Side-chain replacements in a minibinder for an Acinetobacter calcium-binding protein

The starting design is a 63-residue minibinder that meets its target with a short strand and two helices. The target is a calcium-binding protein from an unclassified Acinetobacter, possibly just one domain of it. All structures and binding effects here are computed, and none is measured.

Target: MSTEFRSFIHNNDTHGANDTIFAGSGNDLIAAGAGNDQIHAGAGNDLISSGLGVDTVIYEVLDDTDATAGHDADIWIDFNLGHQNEGTSLADFDVIKFGEKFFDGLFDVNQTDIEKFIQIEADENNHVVLKVDRDGDGEKFTSTALLVLESQQGLTLQQLLDLHQIIIA

Starting design: SRKIYKLDFEKENLSEAEKEVKEKFEKFMEVYQKNRGGNSKKVREILRELEEVVDEILEKMQQ

Computed backbone of the complex, before any changes:
């Protein structure tokens, strides 16, 4: 038991204000609680519980030389789809946001080639794995796991795009 | 109030509140590892319990 672990908690905010969480480096449990939160999980293999509300996990470039831009791989335990209604409202949907430089400026949201940059796969437990290739069909990076959506099965990239639950700035 | 609380579980001299968070975190990890499947009611229930304990910590820090 020598691995440092941190819990990252924000105060519950019933006033509708959005909170921003920066977890930093290390393998962290992020428990954002209620509210519409913006979560920068940072480096390391993080476990994310976004809680109730419309929550956004944000991937900025932390390390420009790395296939995950310095984030390694994370697990999002309770990601909600906008049409998911078992125990959640339709207003409680979550977002994955990529910063403007994450795909080396090569991505244009109106292009038909988004599948060169973002792929969806199922893992051995049928959890949804979001993979990224930061330069698409370039040779600098390869498709690499970034985020597991453990609450989801059978999800496609097109479904996330249609629901506006992936945002590329 | 809106600052992110980070708890180093390996630090010396954990407060009573910090020990309670550590205990709930360890229970959460045990339940989570047994029930990994994303949509487990047991995982959601223990998650809510952990969040409640941590919310109490944040309230105490504001005093």
């Amino acid at each position: 038991m020598s691995t440092e672990f941190r819990s990252f908690i924000h105060n519950n905010d019933t006033h509708g204000a959005n909170d921003t969480i920066f977890a930093g480096s290390g393998n962290d449990l992020i428990a954002a609680g209620a509210g519409n939160d913006q979560i920068h999980a940072g480096a390391g293999n993080d476990l994310i519980s976004s809680g109730l509300g419309v929550d956004t996990v944000i991937y900025e470039v932390l390390d420009d030389t790395d296939a995950t831009a310095g984030h390694d791989a994370d697990i999002w335990i309770d990601f909600n789809l906008g049409h998911q209604n078992e125990g959640t409202s339709l207003a409680d949907f979550d977002v994955i946001k990529f910063g403007e430089k994450f795909f080396d400026g090569l991505f244009d949201v109106n292009q038909t080639d988004i599948e060169k940059f973002i792929q969806i796969e199922a893992d051995e437990n049928n959890h949804v794995v979001l993979k990224v290739d930061r330069d698409g069909d370039g040779e600098k990076f390869t498709s690499t796991a970034l985020l597991v959506l453990e609450s989801q099965q059978g999800l496609t990239l097109q479904q996330l795009l249609d629901l506006h639950q992936i945002i590329i700035a | 109030s809106r600052k992110i609380y980070k708890l180093d579980f390996e630090k010396e001299n954990l407060s009573e509140a910090e020990k309670e968070v550590k205990e709930k975190f360890e229970k959460f990890m045990e339940v989570y590892q047994k029930n990994r499947g994303g949509n487990s009611k047991k995982v959601r229930e223990i998650l809510r319990e952990l969040e409640e304990v941590v919310d109490e910590i944040l309230e105490k820090m504001q005093q």

The binder's strand and neighboring loops lie along the target's N-terminal stretch: I4 and K6 rest against target F8, F9 touches target F5, and R2 forms a salt bridge with target D19. From the first helix, F25 and F28 cover target F5, L29 and L47, while Y32 and the nearby loop residue R36 reach target E150. V54, in the second helix, touches target I9. Every replacement is made in the binder and compared with the template, meaning the best design so far.

1. Y5D is about as likely to bind as the starting design, by the model. The tyrosine, on the binder's strand, only grazes target S7, F8 and I9. The aspartate makes a backbone hydrogen bond with target H10 and a hydrogen bond to target N12. These bring no net benefit, so the template stays.

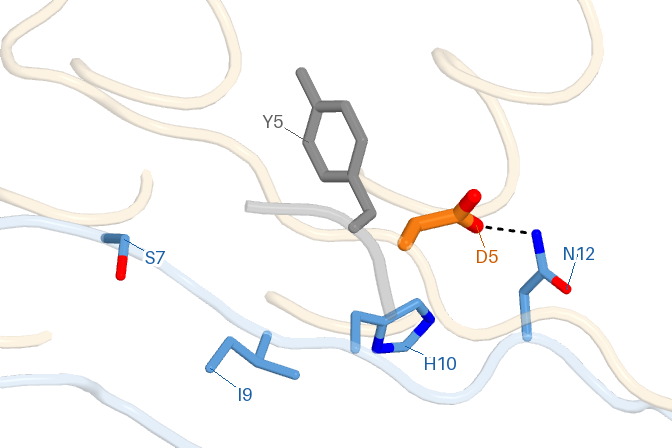
Y5D near target S7, I9, H10 and N12, with the old side chain in gray, the new one in orange and target residues in blue. Dashes in these pictures mark polar contacts in a single prediction; the text goes by what most predictions agree on, which may be fewer bonds.

2. With V54A, the modelled interface improves. The valine in the second helix rests on target I9, whereas the alanine sits against target F8 and H10. Binder V21 also gains contact with target F8, and binder L58 with target N12. The smaller side chain probably lets the helix settle differently on the target's strand. This design becomes the template.

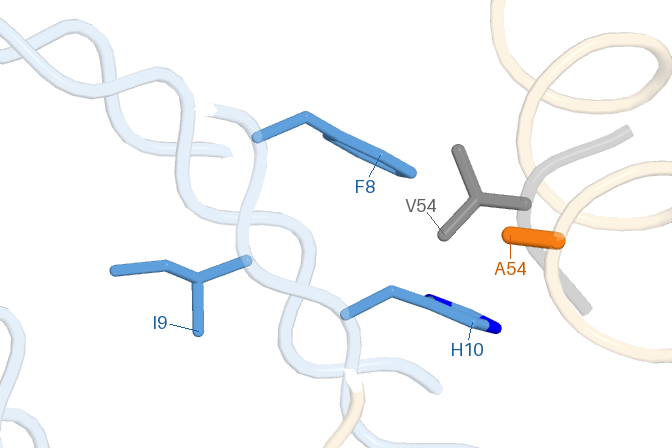
V54A with target F8, I9 and H10.

3. E51W is disfavored by the calculation. The glutamate, also in the second helix, lies against target H10 and A31. Tryptophan keeps those contacts, adds target G33 and hydrogen-bonds to H10, so the contacts alone do not explain the decline. The large ring may be awkward to accommodate, and it is not kept.

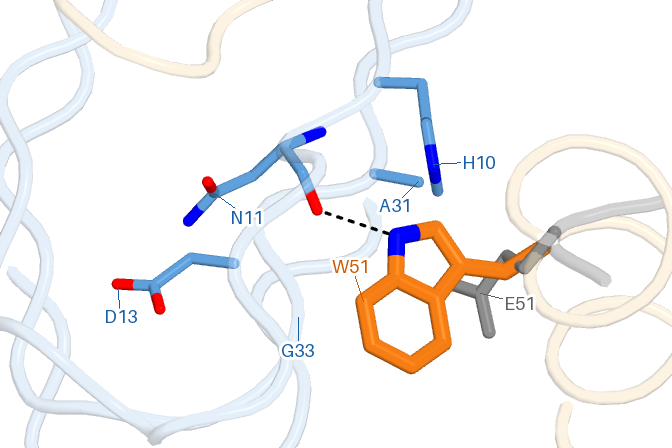
E51W with target H10, N11, D13, A31 and G33.

4. K6D leaves the modelled interface about as good as before. This strand lysine touches target S7 and I9 and hydrogen-bonds to the backbone of target A23. The shorter aspartate retains only the I9 contact. Neither the lysine's charge nor its hydrogen bond appears essential, but with nothing gained, the template stands.

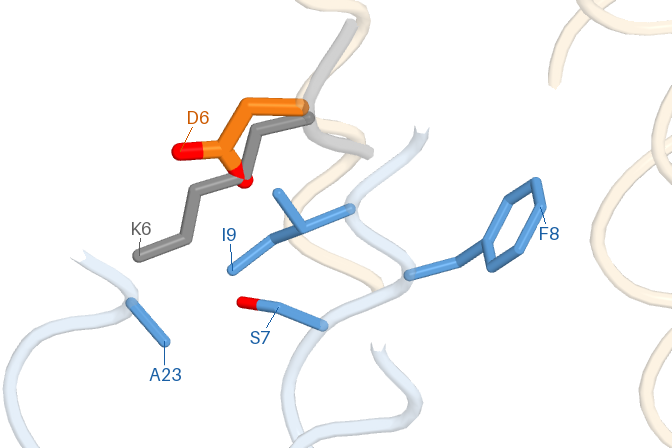
K6D with target S7, F8, I9 and A23.

5. The calculation has no real preference between Y5W+E51G and the template. Tryptophan does what the tyrosine now does, leaning on target F8 and pairing its backbone with target H10. Glycine gives up the glutamate's contact with target A31 and hardly reaches H10. The glutamate may be dispensable, although the two replacements could offset each other. Neither is carried forward.

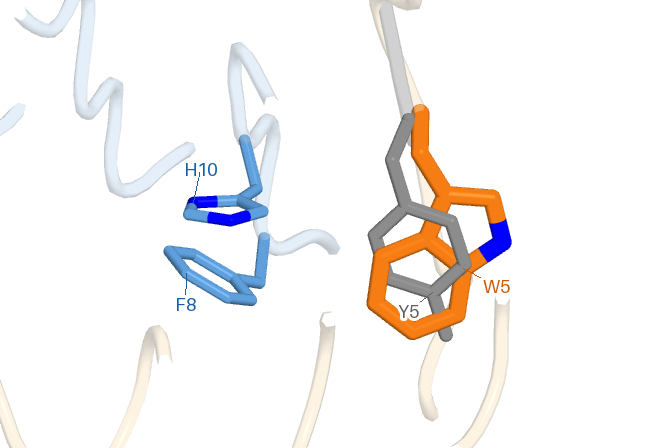
Y5W with target F8 and H10.

6. D8N makes binding neither more nor less likely, by the model. The strand aspartate forms a salt bridge with target R6, while the neutral asparagine only brushes target R6 and S7. The ion pair seems to be worth little, as is common when water can compete for both charges. The template keeps D8.

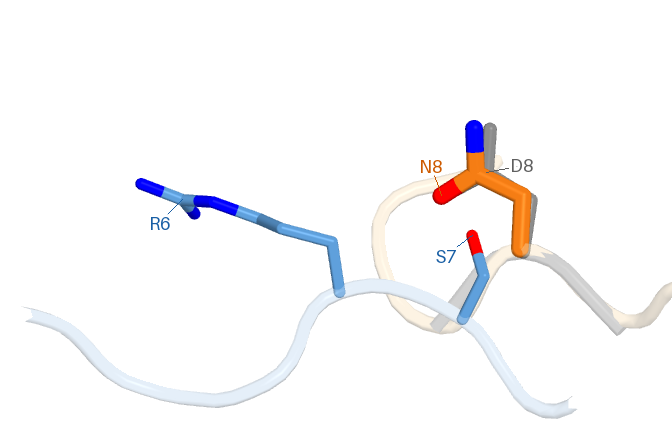
D8N with target R6 and S7.

7. F9L is favored by the calculation. In the loop after the binder's strand, phenylalanine lies against target R6, S7 and F8, with a backbone hydrogen bond to R6. Leucine preserves all of this and also reaches target F5, so the smaller, branched side chain may fit this hydrophobic spot better. The design becomes the template, even though binder E10 now sits near the like charge of target E4.

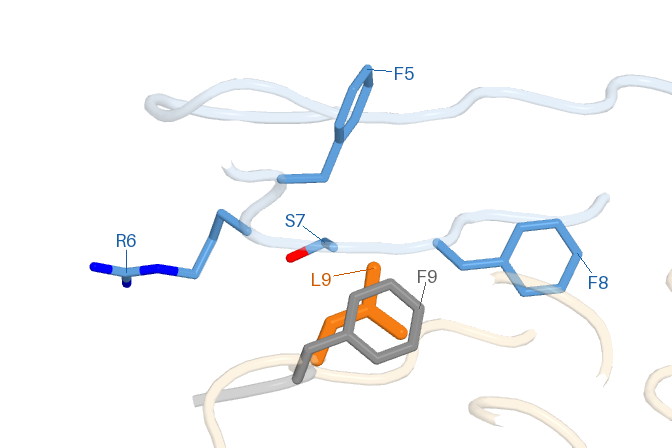
F9L with target F5, R6, S7 and F8.

8. The modelled interface deteriorates sharply with L50Y. Leucine, in the second helix, presses on target F8, but tyrosine finds no lasting contact with the target. Binder Y5 and L9 also lose F8, and binder K3 loses its backbone hydrogen bond with target N12. A poor fit here seems to unsettle the whole cluster around F8, and the leucine stays.

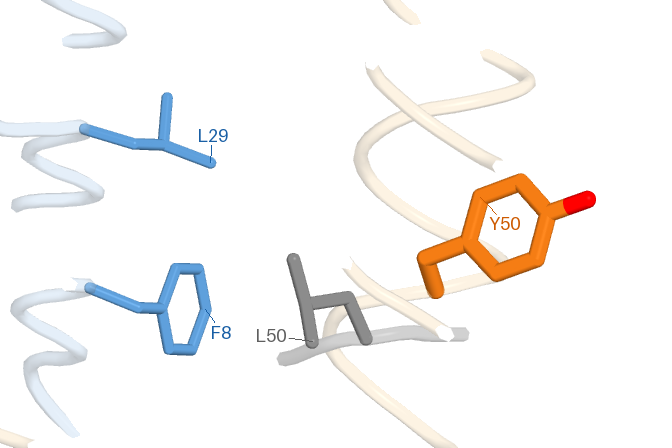
L50Y with target F8 and L29.

9. D8N+Y32F is less likely to bind, by the model. Position 8 hardly touches the target with either side chain. In the first helix, Y32 lies on target L47, I77 and E150 and hydrogen-bonds to E150. Phenylalanine trades I77 for target I75 and, lacking the hydroxyl, loses that bond. D8N was neutral on the previous template, which points toward Y32F without proving it responsible. The pair is dropped.

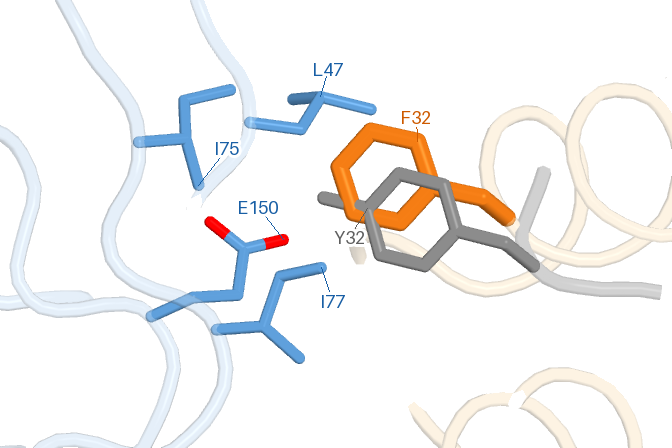
Y32F with target L47, I75, I77 and E150.

10. G37D is neither favored nor disfavored by the calculation. The loop glycine just skims target H127, and the aspartate adds a hydrogen bond to target S151. At the rim of the interface, such a bond may do little more than replace one to water. The template is unchanged.

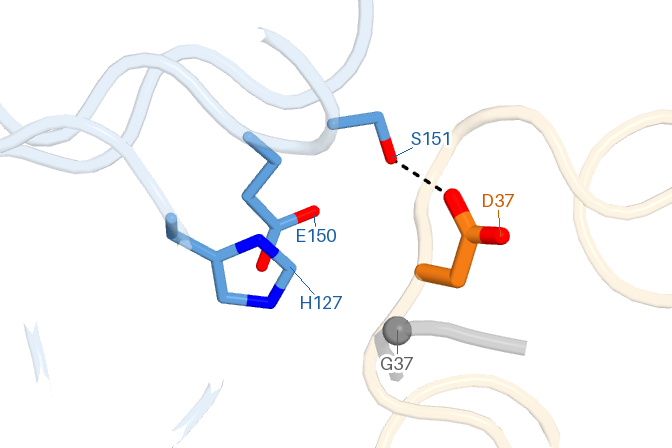
G37D with target H127, E150 and S151.

11. Y32N is much less likely to bind, by the model. Asparagine only grazes target L47, losing both the tyrosine's packing on target I77 and E150 and its hydrogen bond to E150. Farther away, binder L9 lets go of target F8 and binder L58 of target N12. A short polar group apparently cannot stand in for a ring that covers hydrophobic surface and carries a hydroxyl to the acid. Y32 remains.

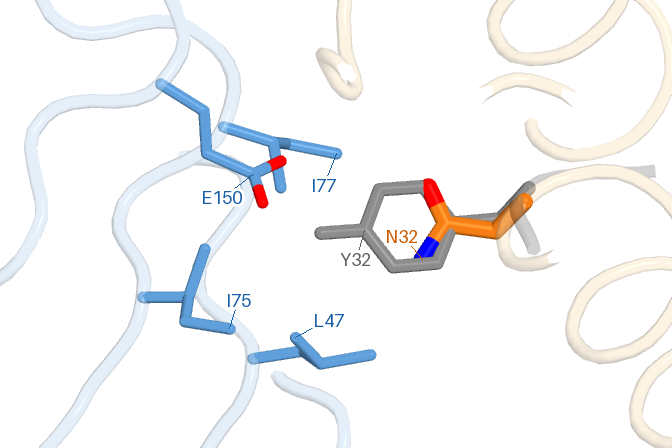
Y32N with target L47, I75, I77 and E150.

12. L50D is strongly disfavored by the calculation. The model no longer places the binder with any confidence, so there are no new contacts to interpret. The leucine's packing on target F8 probably matters, and burying a carboxylate there would be costly. Since tyrosine also fares badly, this position seems to need both the right size and a nonpolar character. The template keeps L50.

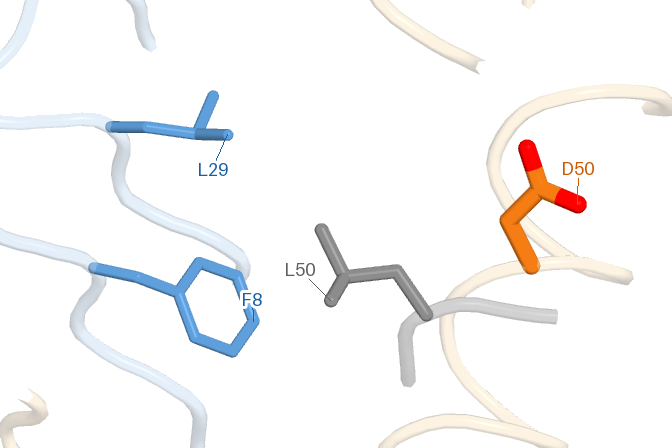
L50D with target F8 and L29.

13. With Y32F+E51F, the modelled interface deteriorates severely. F32 still lies on target L47 and I77 but loses target E150 altogether. F51 leaves target H10, keeps A31 and moves onto target F8 and L29, while binder Y5 loses F8 and binder L9 loses target F5. The new ring may crowd an already occupied patch, but the effects of the two replacements cannot be separated. Neither is kept.

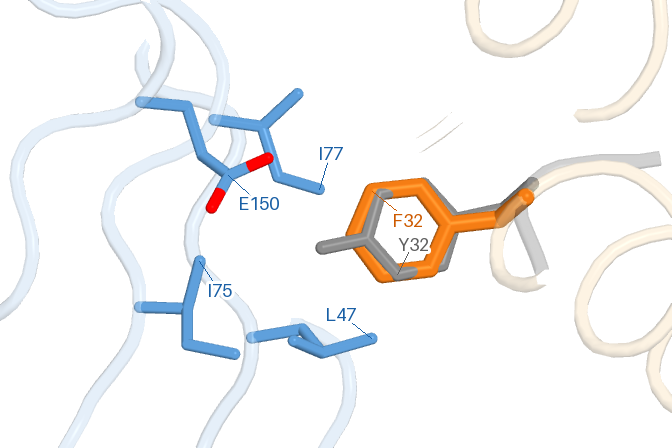
Y32F with target L47, I75, I77 and E150.

14. Q33L+V43A comes out level with the template in the calculation. Leucine in the first helix rests on target M1, which the glutamine hardly reaches, and alanine in the second helix gives up a faint contact with target I77. Binder R36 exchanges its salt bridge to target E150 for a backbone hydrogen bond with target H127, and binder F28 loses target L47. Gains and losses may cancel, and the template stays.

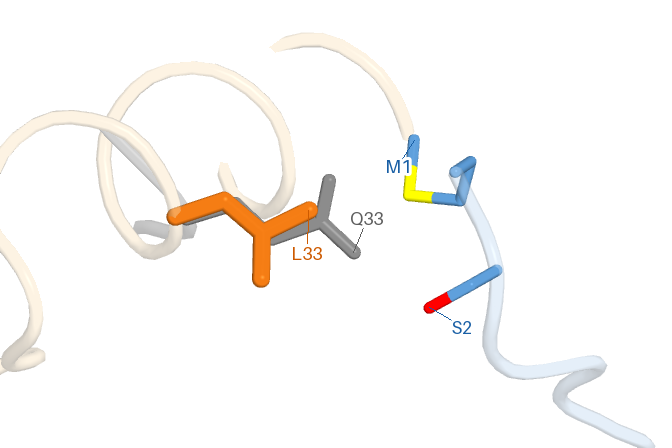
Q33L with target M1 and S2.

15. By the model, Y5R+E51D is far less likely to bind. Arginine keeps the backbone pairing with target H10, but lies against H10 instead of target F8. The shorter acid at position 51 loses the packing on target H10 and A31. Glycine at 51 was tolerated when tryptophan occupied position 5, so losing the ring on F8 is a plausible cause, though a misplaced aspartate could also contribute. The pair is set aside.

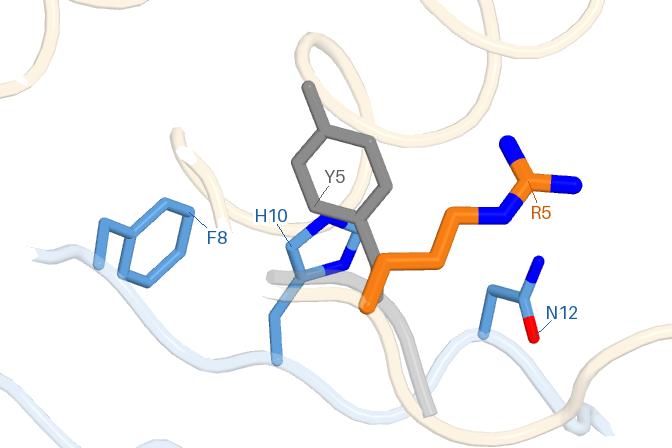
Y5R with target F8, H10 and N12.

16. K3H+K6R improves the modelled interface. Histidine, in the loop before the strand, keeps the backbone hydrogen bond with target N12 and adds packing on target H15. Arginine loses the lysine's contact with target S7 but stays on I9 and hydrogen-bonds to the backbone of target F22 as well as A23, which suits its broad guanidinium group. Either replacement could account for the gain, and both enter the template.

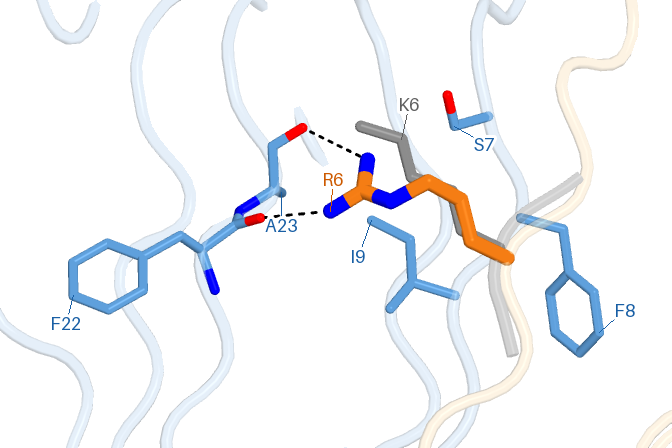
K6R with target S7, F8, I9, F22 and A23.

17. The calculation disfavors E10Y+Y32F. Tyrosine at loop position 10 removes the like-charge pairing with target E4 and lies on target F5 and R6. F32 packs against target L47, I75, I77 and E150 but makes no hydrogen bond, and binder L9 loses target F8. Every design containing Y32F declines, which suggests the hydroxyl matters, although it is never tested alone. The template is retained.

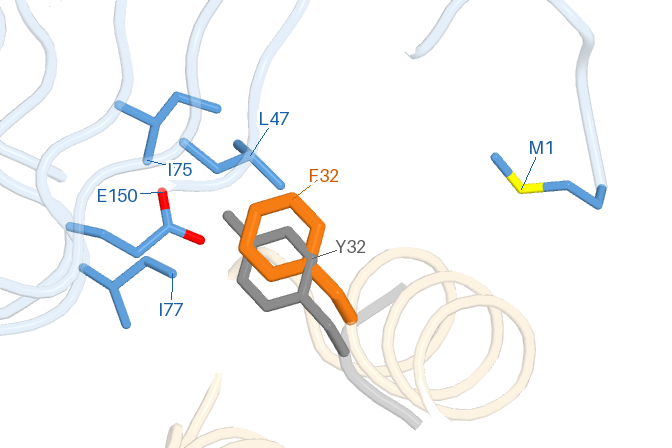
Y32F with target M1, L47, I75, I77 and E150.

The best design overall is design 16, carrying K3H+K6R+F9L+V54A. It is much more likely to bind than the starting design, by the model, and its interface is predicted with confidence.

Final design: SRHIYRLDLEKENLSEAEKEVKEKFEKFMEVYQKNRGGNSKKVREILRELEEVADEILEKMQQ

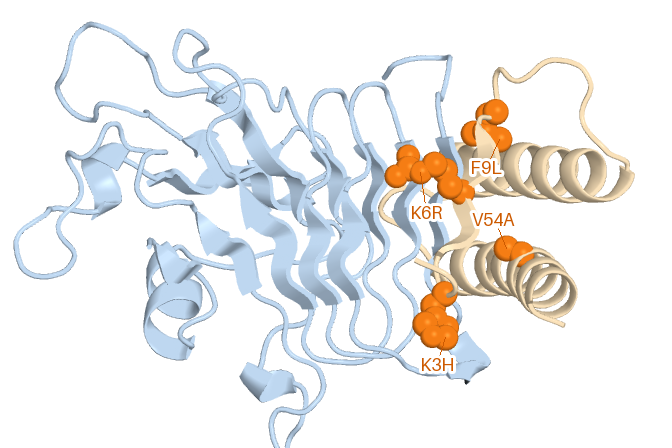
The final complex, with the target in pale blue, the binder in pale orange and side chains that differ from the start as orange spheres.

For this target, the predictions favor a binder that pairs its backbone with target R6, F8, H10 and N12 and surrounds the side chain of F8 with well-fitting nonpolar groups. That means leucine at binder positions 9 and 50, a small alanine at 54, and probably an aromatic ring at 5. Histidine at 3 and arginine at 6 are favored as a pair, reaching target H15 and the backbone of target F22 and A23.

Along the first helix, binder F25, F28 and M29 cover target F5, L29 and L47, though none of them is varied here. Position 32 does best as tyrosine, with its ring on target L47 and I77 and its hydroxyl bonded to target E150.

The predictions argue against tyrosine or aspartate at 50, large aromatics at 51, and removing the ring or, less certainly, the hydroxyl at 32. Peripheral polar contacts, such as those from binder positions 8 and 37, make little computed difference.